Q: The target is the galactitol-specific IIB component of the phosphotransferase system from Enterobacterales: MQLACDSTRVKRLKTDKEQVNNMKIMAICGSGLGSSFMVEMNIKKVLKKLNIQADVQHSDLSSAIPGEADLFVMAKDIAASASIPENQLVVITNIIDINELETKLIAHFEKHPVS

The starting binder is a nanobody, with each chain numbered sequentially: EVQLVESGGGLVQPGRSLTLSCAASGSISNINLMGWYRQAPGKQRELVAAIFDEDTHYADSVKGRFTISRDNAKNSIYLQMNSLRPEDTALYYCARLKDPETYSFYWGQGTQVTVSS

Modelled complex:
């Protein structure tokens, strides 16, 4: 199997890519970018606690397109207006409640393993 | 009910500095997301800077020139504006998150900043 070509270099590159290319998470809130940055920061705090690496950004509803991120964390009031599949969506009600966020992220990752 | 009062605006020459202040009063809650927005004539209101606890965020157009800060004892935030440009001319509004589940905000009346020769 030479395509399986036991090229150590190819194998290492794939491993490095998988370790470096983290999932992209996008925080979206309905009232513009100011509140979205706060959700982004809270996501980063939760992921650090859980020892999960991801590229976390924030944006507005116009960026809520399935190809723009691997996971969308959206406030409940705007989530119904988005066309995001369930396997890419976490909906939160209270944007400052970090315990709600942690609980919902853990549940999402258990149902949709990162890897 | 929360009232927000901005101050510190004025007419300044390009390259100079101003400090804006925003004091919150009334029934102040634990909700601690505040920020500065600006609106130039004929343009939409845009976020300039925001602060939540110790975390800060800036619009790309002001990064490195503007600094947001907070004094929790006075329920106030500040915007230090350095290296001002004519493009920074706008009415500057202070905002504070009112309801984190509906994303409503309290808004001040605004303070004018004019950067001109």
């Amino acid at each position: 199997m030479q395509l399986a070509c036991d090229s150590t270099r190819v194998k290492r590159l794939k491993t490095d890519k998988e370790q470096v290319n983290n999932m992209k998470i996008m925080a979206i809130c309905g009232s513009g970018l100011g509140s979205s940055f706060m959700v982004e920061m809270n996501i980063k705090k939760v992921l650090k606690k859980l020892n999960i690496q991801a590229d976390v950004q924030h944006s507005d509803l116009s960026s809520a397109i399935p190809g723009e991120a691997d996971l969308f964390v959206m406030a409940k009031d705007i989530a119904a207006s988005a066309s995001i599949p369930e396997n890419q969506l976490v909906v939160i009600t209270n944007i400052i409640d970090i315990n709600e966020l942690e609980t919902k992220l853990i549940a999402h990752f258990e149902k949709h393993p990162v890897s | 009910e929360v009232q927000l009062v901005e101050s510190g605006g004025g007419l300044v020459q390009p390259g100079r500095s101003l400090t804006l202040s925003c004091a919150a009063s009334g029934s102040i809650s634990n909700i601690n997301l505040m920020g500065w927005y600006r609106q130039a004539p004929g343009k939409q209101r845009e976020l300039v800077a925001a602060i939540f606890d110790e975390d800060t965020h800036y619009a790309d157009s002001v990064k490195g020139r503007f600094t947001i800060s907070r004094d929790n004892a006075k329920n106030s935030i500040y915007l230090q504006m350095n290296s001002l440009r004519p493009e920074d001319t706008a009415l500057y509004y202070c905002a504070r998150l009112k309801d984190p589940e509906t994303y409503s905000f309290y808004w001040g009346q605004g303070t004018q900043v004019t950067v001109s020769s």

A: All structures and binding effects here are computed predictions, not measurements.

Q: Is the design with Ile51Val and Thr56Met a stronger or weaker binder than the start?

A: Neither; it is predicted to be about on par. In CDR2, position 51 makes no steady contact before or after, and position 56 only grazes target Phe37. Binder Trp107 picks up target Leu33 without evident benefit, so the start remains the working design.

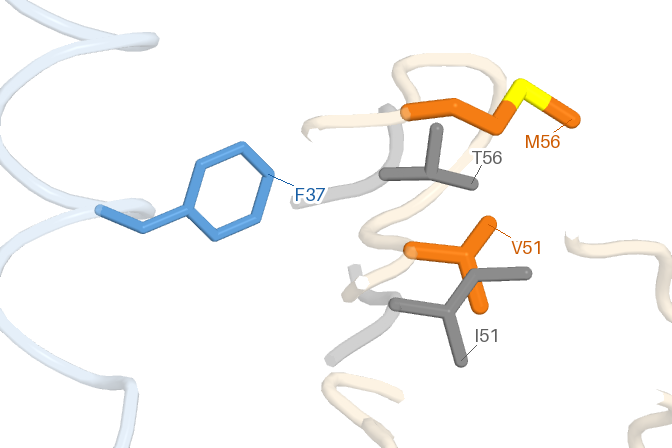
Ile51Val and Thr56Met are shown with target Phe37, with old side chains gray, new ones orange and target residues blue. Dashes in these pictures mark polar contacts in a single prediction; the text counts only contacts that most of the models share.

Q: Verdict on Tyr103Phe?

A: Detrimental, by prediction. This CDR3 tyrosine rests against target Cys29, Ala75 and Ile95, whereas the variant cannot be placed reliably. Phenylalanine lacks only the hydroxyl, suggesting that this group matters.

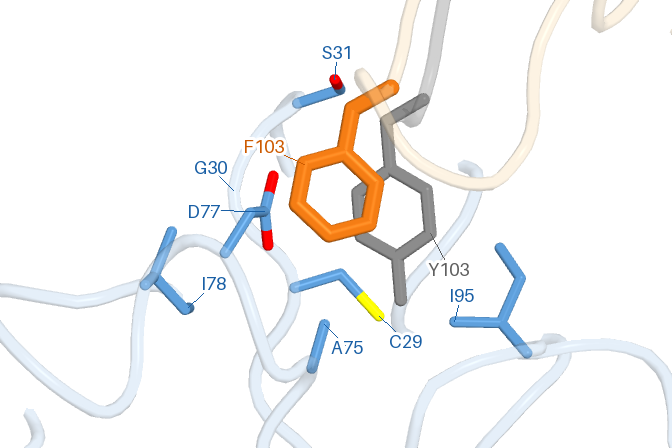
Tyr103Phe is overlaid on the earlier pose, with target Cys29, Ala75 and Ile95.

Q: Is binding diminished with Glu101Arg and Tyr103Phe?

A: Yes, predicted binding is greatly diminished, and no dependable pose emerges. Glu101 in CDR3 originally lies against target Thr93 and Asn94. The pair fares worse than Tyr103Phe alone, so a longer, positive side chain probably suits that loop poorly.

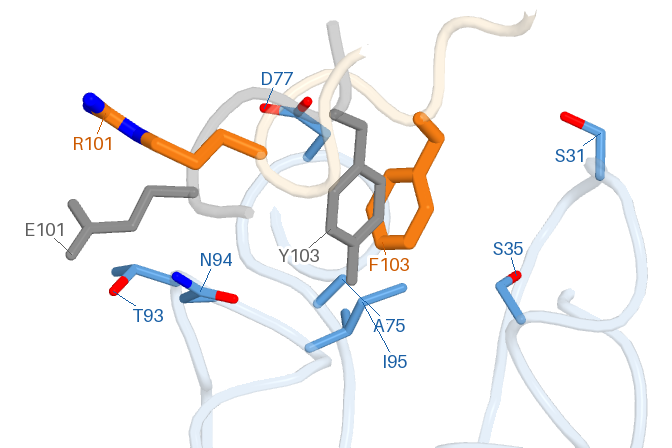
Glu101Arg and Tyr103Phe appear with target Thr93, Asn94 and Ile95.

Q: Does Tyr103Phe with Phe105Gly bind more or less avidly than the working design?

A: Less avidly, as modelled, with an uncertain pose. Phe105 in CDR3 only brushes target Ser35 beforehand. Tyr103Phe is already harmful alone, so glycine's share is unclear.

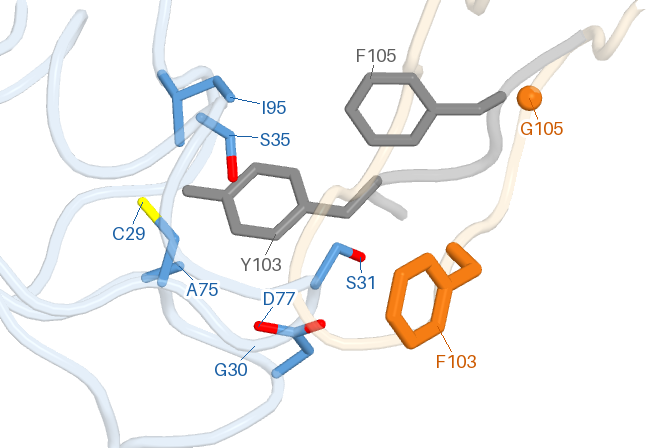
Tyr103Phe and Phe105Gly are overlaid on the earlier pose, with target Cys29, Ser35 and Ile95.

Q: Does binding rise after Tyr103Thr?

A: No, predicted binding stays about flat, and tyrosine is kept. Threonine trades target Cys29, Ala75 and Ile95 for packing and a backbone hydrogen bond with target Ser31, while binder Leu97 reaches target Ile95. These gains may offset the missing ring.

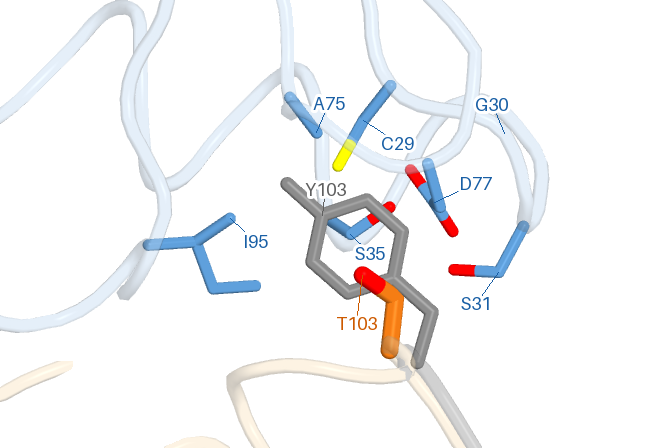
Tyr103Thr appears with target Cys29, Ser31 and Ile95.

Q: Do Leu33Glu and Ala50Thr make a stronger or weaker binder?

A: Far weaker, by prediction, with no reliable pose. Originally, binder Leu33 in CDR1 skims target Ser35, and Ala50 in CDR2 has no steady partner. Burying a charge could be costly, but neither substitution is isolated.

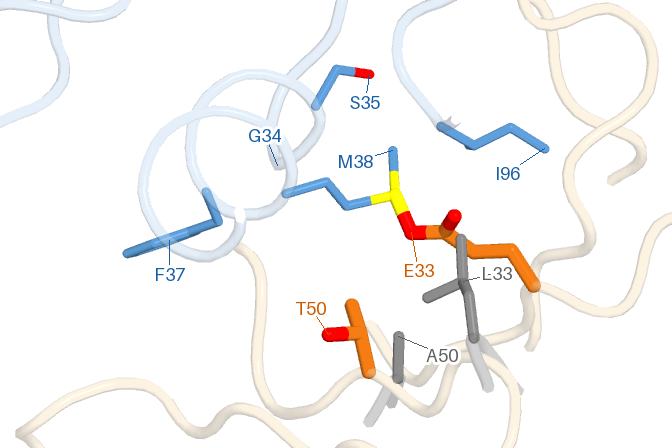
Leu33Glu and Ala50Thr appear with target Ser35, Phe37 and Met38.

Q: Verdict on Ala50Arg?

A: Severely detrimental, as computed. Alanine has no steady contact to lose, yet the variant cannot be positioned confidently. There may be no room for a long, charged side chain.

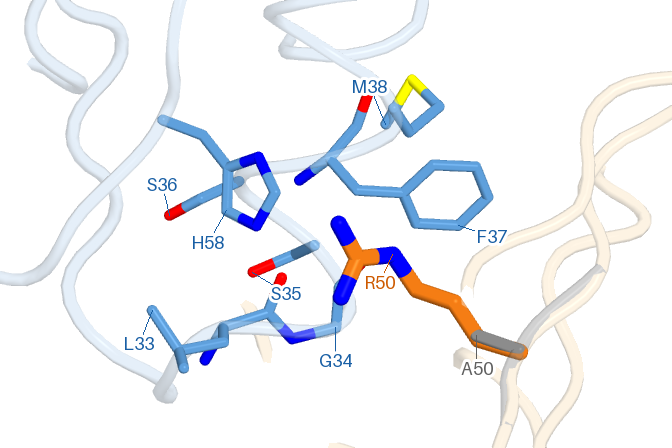
Ala50Arg is overlaid on the earlier pose, with target Gly34, Phe37 and Met38.

Q: Is binding diminished with Asp55Val and Thr56Leu?

A: Yes, sharply, in the prediction. In CDR2, Asp55 meets target Met41 and forms a salt bridge with target Lys45, while Thr56 grazes target Phe37. The variant's pose is unresolved. This stretch may need some polarity, though either substitution could be responsible.

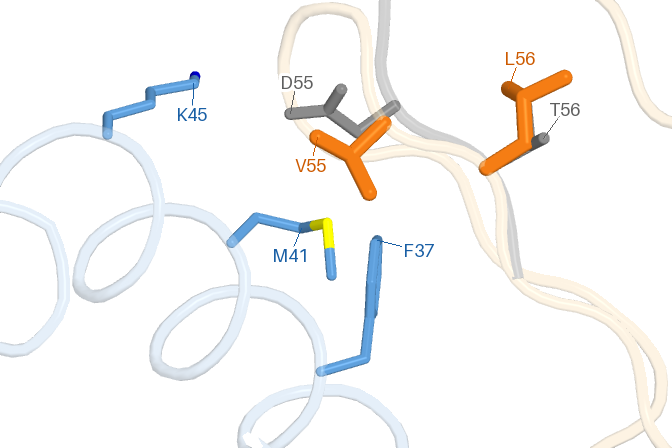
Asp55Val and Thr56Leu are overlaid on the earlier pose, with target Phe37, Met41 and Lys45.

Q: Does Phe52Tyr with His57Leu bind more or less avidly?

A: More avidly, by prediction, and both CDR2 substitutions enter the working design. Phe52 touches target Met38 and Ile96; Tyr52 lies along the target helix at Phe37, Met38, Met41 and Asn42, hydrogen bonding to Asn42. Leu57 keeps histidine's contact with target Phe37 and adds target His58.

Binder Leu33 gains target Gly34, binder Leu97 gains target Met38, and the salt bridge to target Lys45 passes from Asp55 to Asp53. A ring with a polar tip plausibly suits this largely nonpolar helix face, but the credit belongs to the pair.

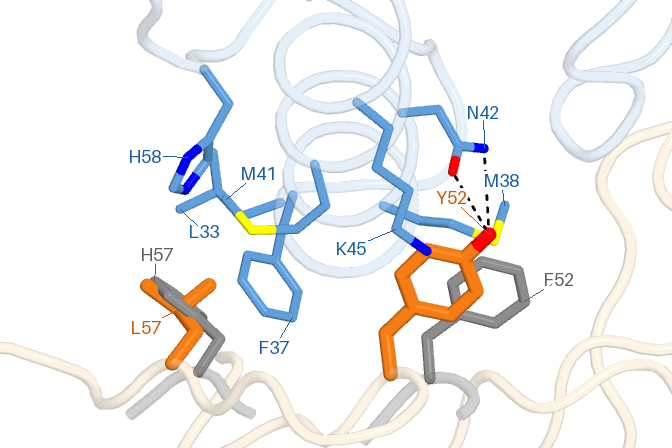
Phe52Tyr and His57Leu appear with target Phe37, Met38, Asn42 and His58.

Q: Does binding rise after Leu33Ile?

A: No, it is predicted to fall. Leucine covers target Gly34, Ser35 and Met38; isoleucine keeps only Met38 and adds target Ile96. Binder Asp55, Leu57 and Tyr103 also lose contacts. Branching near the backbone may fit this helix poorly.

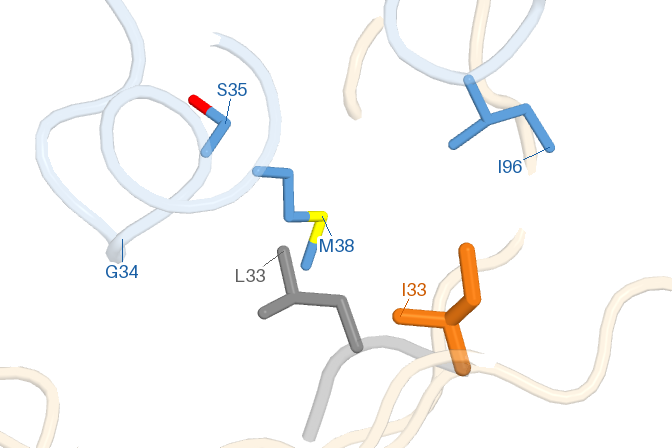
Leu33Ile appears with target Gly34, Ser35, Met38 and Ile96.

Q: Do Pro100Val and Phe105Ile make a stronger or weaker binder?

A: Weaker, as modelled. Pro100 in CDR3 sits against target Asn94 and Ile96 and forms a backbone-to-backbone hydrogen bond with target Ile95. Valine touches both isoleucines but lacks that bond, and binder Glu101 leaves the same loop. Ile105 and binder Tyr37 reach target Leu33, while binder Leu33 loses target Gly34. Looser loop pairing may be the cause, though the substitutions are not separated.

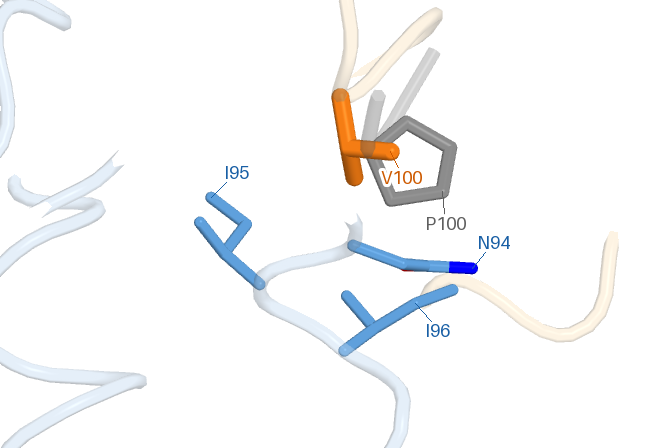
Pro100Val appears with target Asn94, Ile95 and Ile96.

Q: Verdict on Asp53Glu?

A: Neutral, by prediction, so the working design stands. Either acid at this CDR2 position pairs with target Lys45. Binder Tyr103 loses a backbone hydrogen bond to target Ser31 at no apparent cost.

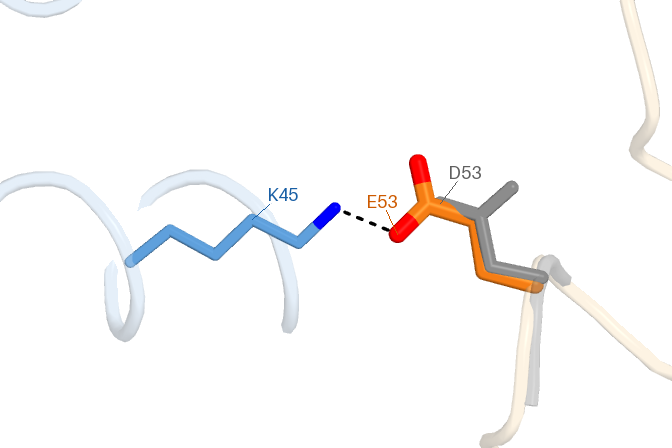
Asp53Glu appears with target Lys45.

Q: Is binding diminished with Thr56Trp and Leu97Trp?

A: Yes, a large loss is predicted, with no trustworthy pose. Leu97 in CDR3 nestles against target Met38 and Ile95, whereas Thr56 hardly reaches target Phe37. Tryptophan may overcrowd position 97, but either substitution could contribute.

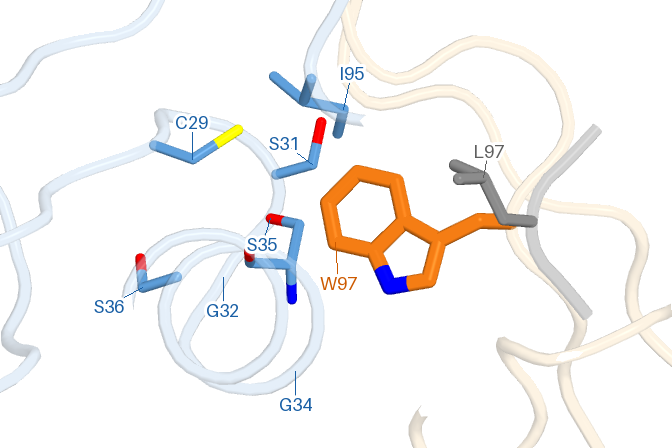
Leu97Trp is overlaid on the earlier pose, with target Ser31, Ser35 and Ile95.

Q: Does Tyr103Ala with Phe105Leu bind more or less avidly?

A: Less avidly, as computed. In the working design, Tyr103 contacts target Cys29, Ala75, Asp77 and Ile95, and hydrogen bonds to target Ser31 and the backbone of target Lys76 and Thr93. Alanine merely brushes target Ser35 and Ile95. Leu105 gains target Leu33, but binder Leu33 and Glu101 lose contacts. Vacating the tyrosine's site is a plausible cause, though not an isolated one.

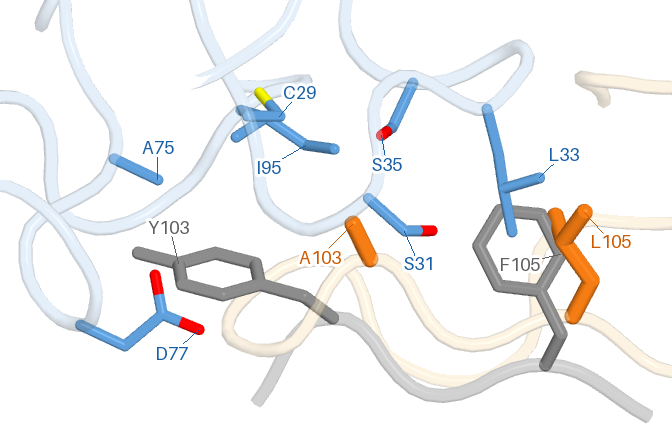
Tyr103Ala and Phe105Leu appear with target Cys29, Leu33, Ala75 and Ile95.

Q: Does binding rise after Asp53Glu and Asp55Asn?

A: Yes, predicted binding rises, and both join the working design. Position 53 still pairs with target Lys45, and position 55 still touches target Phe37 and Met41, so contacts do not explain the gain. Since Asp53Glu alone is neutral, asparagine seems to matter, perhaps because an uncharged amide sits more comfortably beside nonpolar residues.

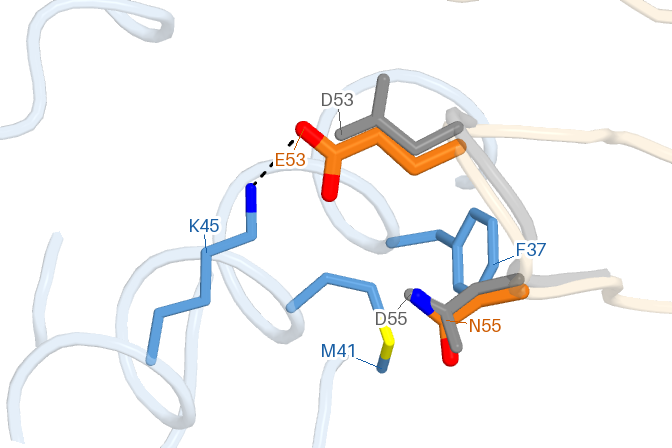
Asp53Glu and Asp55Asn appear with target Phe37, Met41 and Lys45.

Q: Does Leu33Tyr make a stronger or weaker binder?

A: Stronger, by prediction, and it is carried forward. Tyrosine keeps target Gly34 and Met38 but gives up Ser35. Binder Tyr52 gains target Ile96 and binder Phe105 gains target Met38, while Leu97 loses target Ile95 and Glu101 loses a hydrogen bond to target Asn94. The ring may improve packing around target Met38.

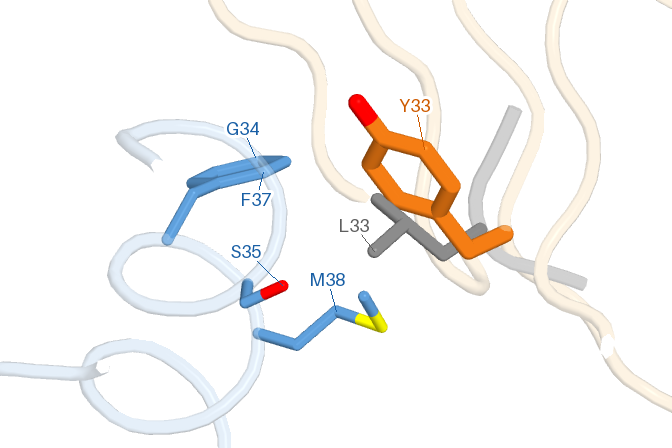
Leu33Tyr appears with target Gly34, Ser35, Phe37 and Met38.

Q: Verdict on Pro100Ile?

A: Highly detrimental, as modelled, leaving no credible pose. Proline's ring probably shapes CDR3 for packing against target Asn94 and Ile96 and bonding to the backbone of target Ile95, which nonpolar bulk alone seems unable to do.

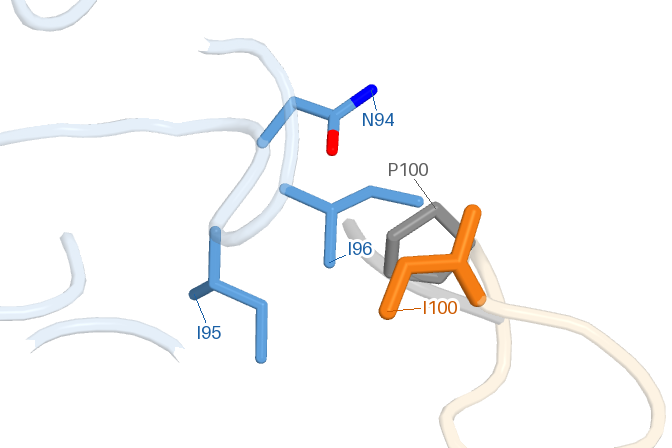
Pro100Ile appears with target Asn94, Ile95 and Ile96.

Q: Is binding diminished with Asn55Gly?

A: Yes, greatly, by prediction. Glycine loses asparagine's contacts with target Phe37 and Met41, and the pose shifts. Binder Tyr33, Leu47 and Ala50 part from target Gly34, Leu33 and Phe37, respectively, and new contacts from binder Tyr103 and Trp107 do not compensate. The side chain may brace CDR2 against the helix.

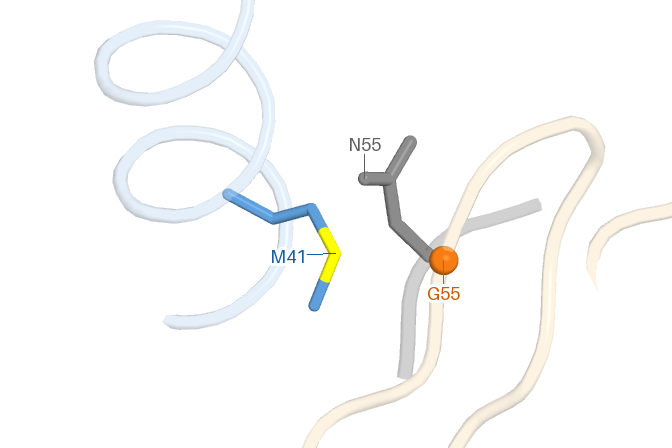
Asn55Gly appears with target Met41, with the old binder overlaid on the new pose.

Q: Which design ranks best overall?

A: The one carrying Leu33Tyr, Phe52Tyr, Asp53Glu, Asp55Asn and His57Leu. It is predicted to bind far better than the start, with a confidently modelled interface.

Its sequence is: EVQLVESGGGLVQPGRSLTLSCAASGSISNINYMGWYRQAPGKQRELVAAIYEENTLYADSVKGRFTISRDNAKNSIYLQMNSLRPEDTALYYCARLKDPETYSFYWGQGTQVTVSS

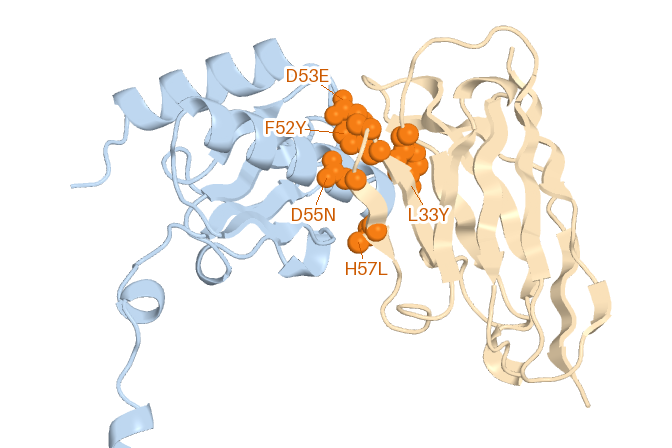
The final complex shows the target in pale blue and the binder in pale orange, with side chains that differ from the start as orange spheres.

Q: What does this target want from a binder?

A: The predictions favor covering the target's helical face around Phe37, Met38 and Met41. On the binder, that means tyrosines at 33 and 52, leucines at 57 and 97, a small residue at 50 and a neutral polar one at 55. Tyr52 also hydrogen bonds to target Asn42, an acid at 53 pairs with target Lys45, and framework Leu47 covers target Leu33.

Against the target loop from Thr93 to Ile96, they favor binder Pro100, Glu101 and Tyr103, with threonine a comparable option at 103 in the starting design.

They disfavor arginine at 50, isoleucine at 33 or 100, glycine at 55 and phenylalanine at 103. Glutamate at 33, valine at 55, tryptophan at 97 and arginine at 101 also look risky, though only on the evidence of paired substitutions.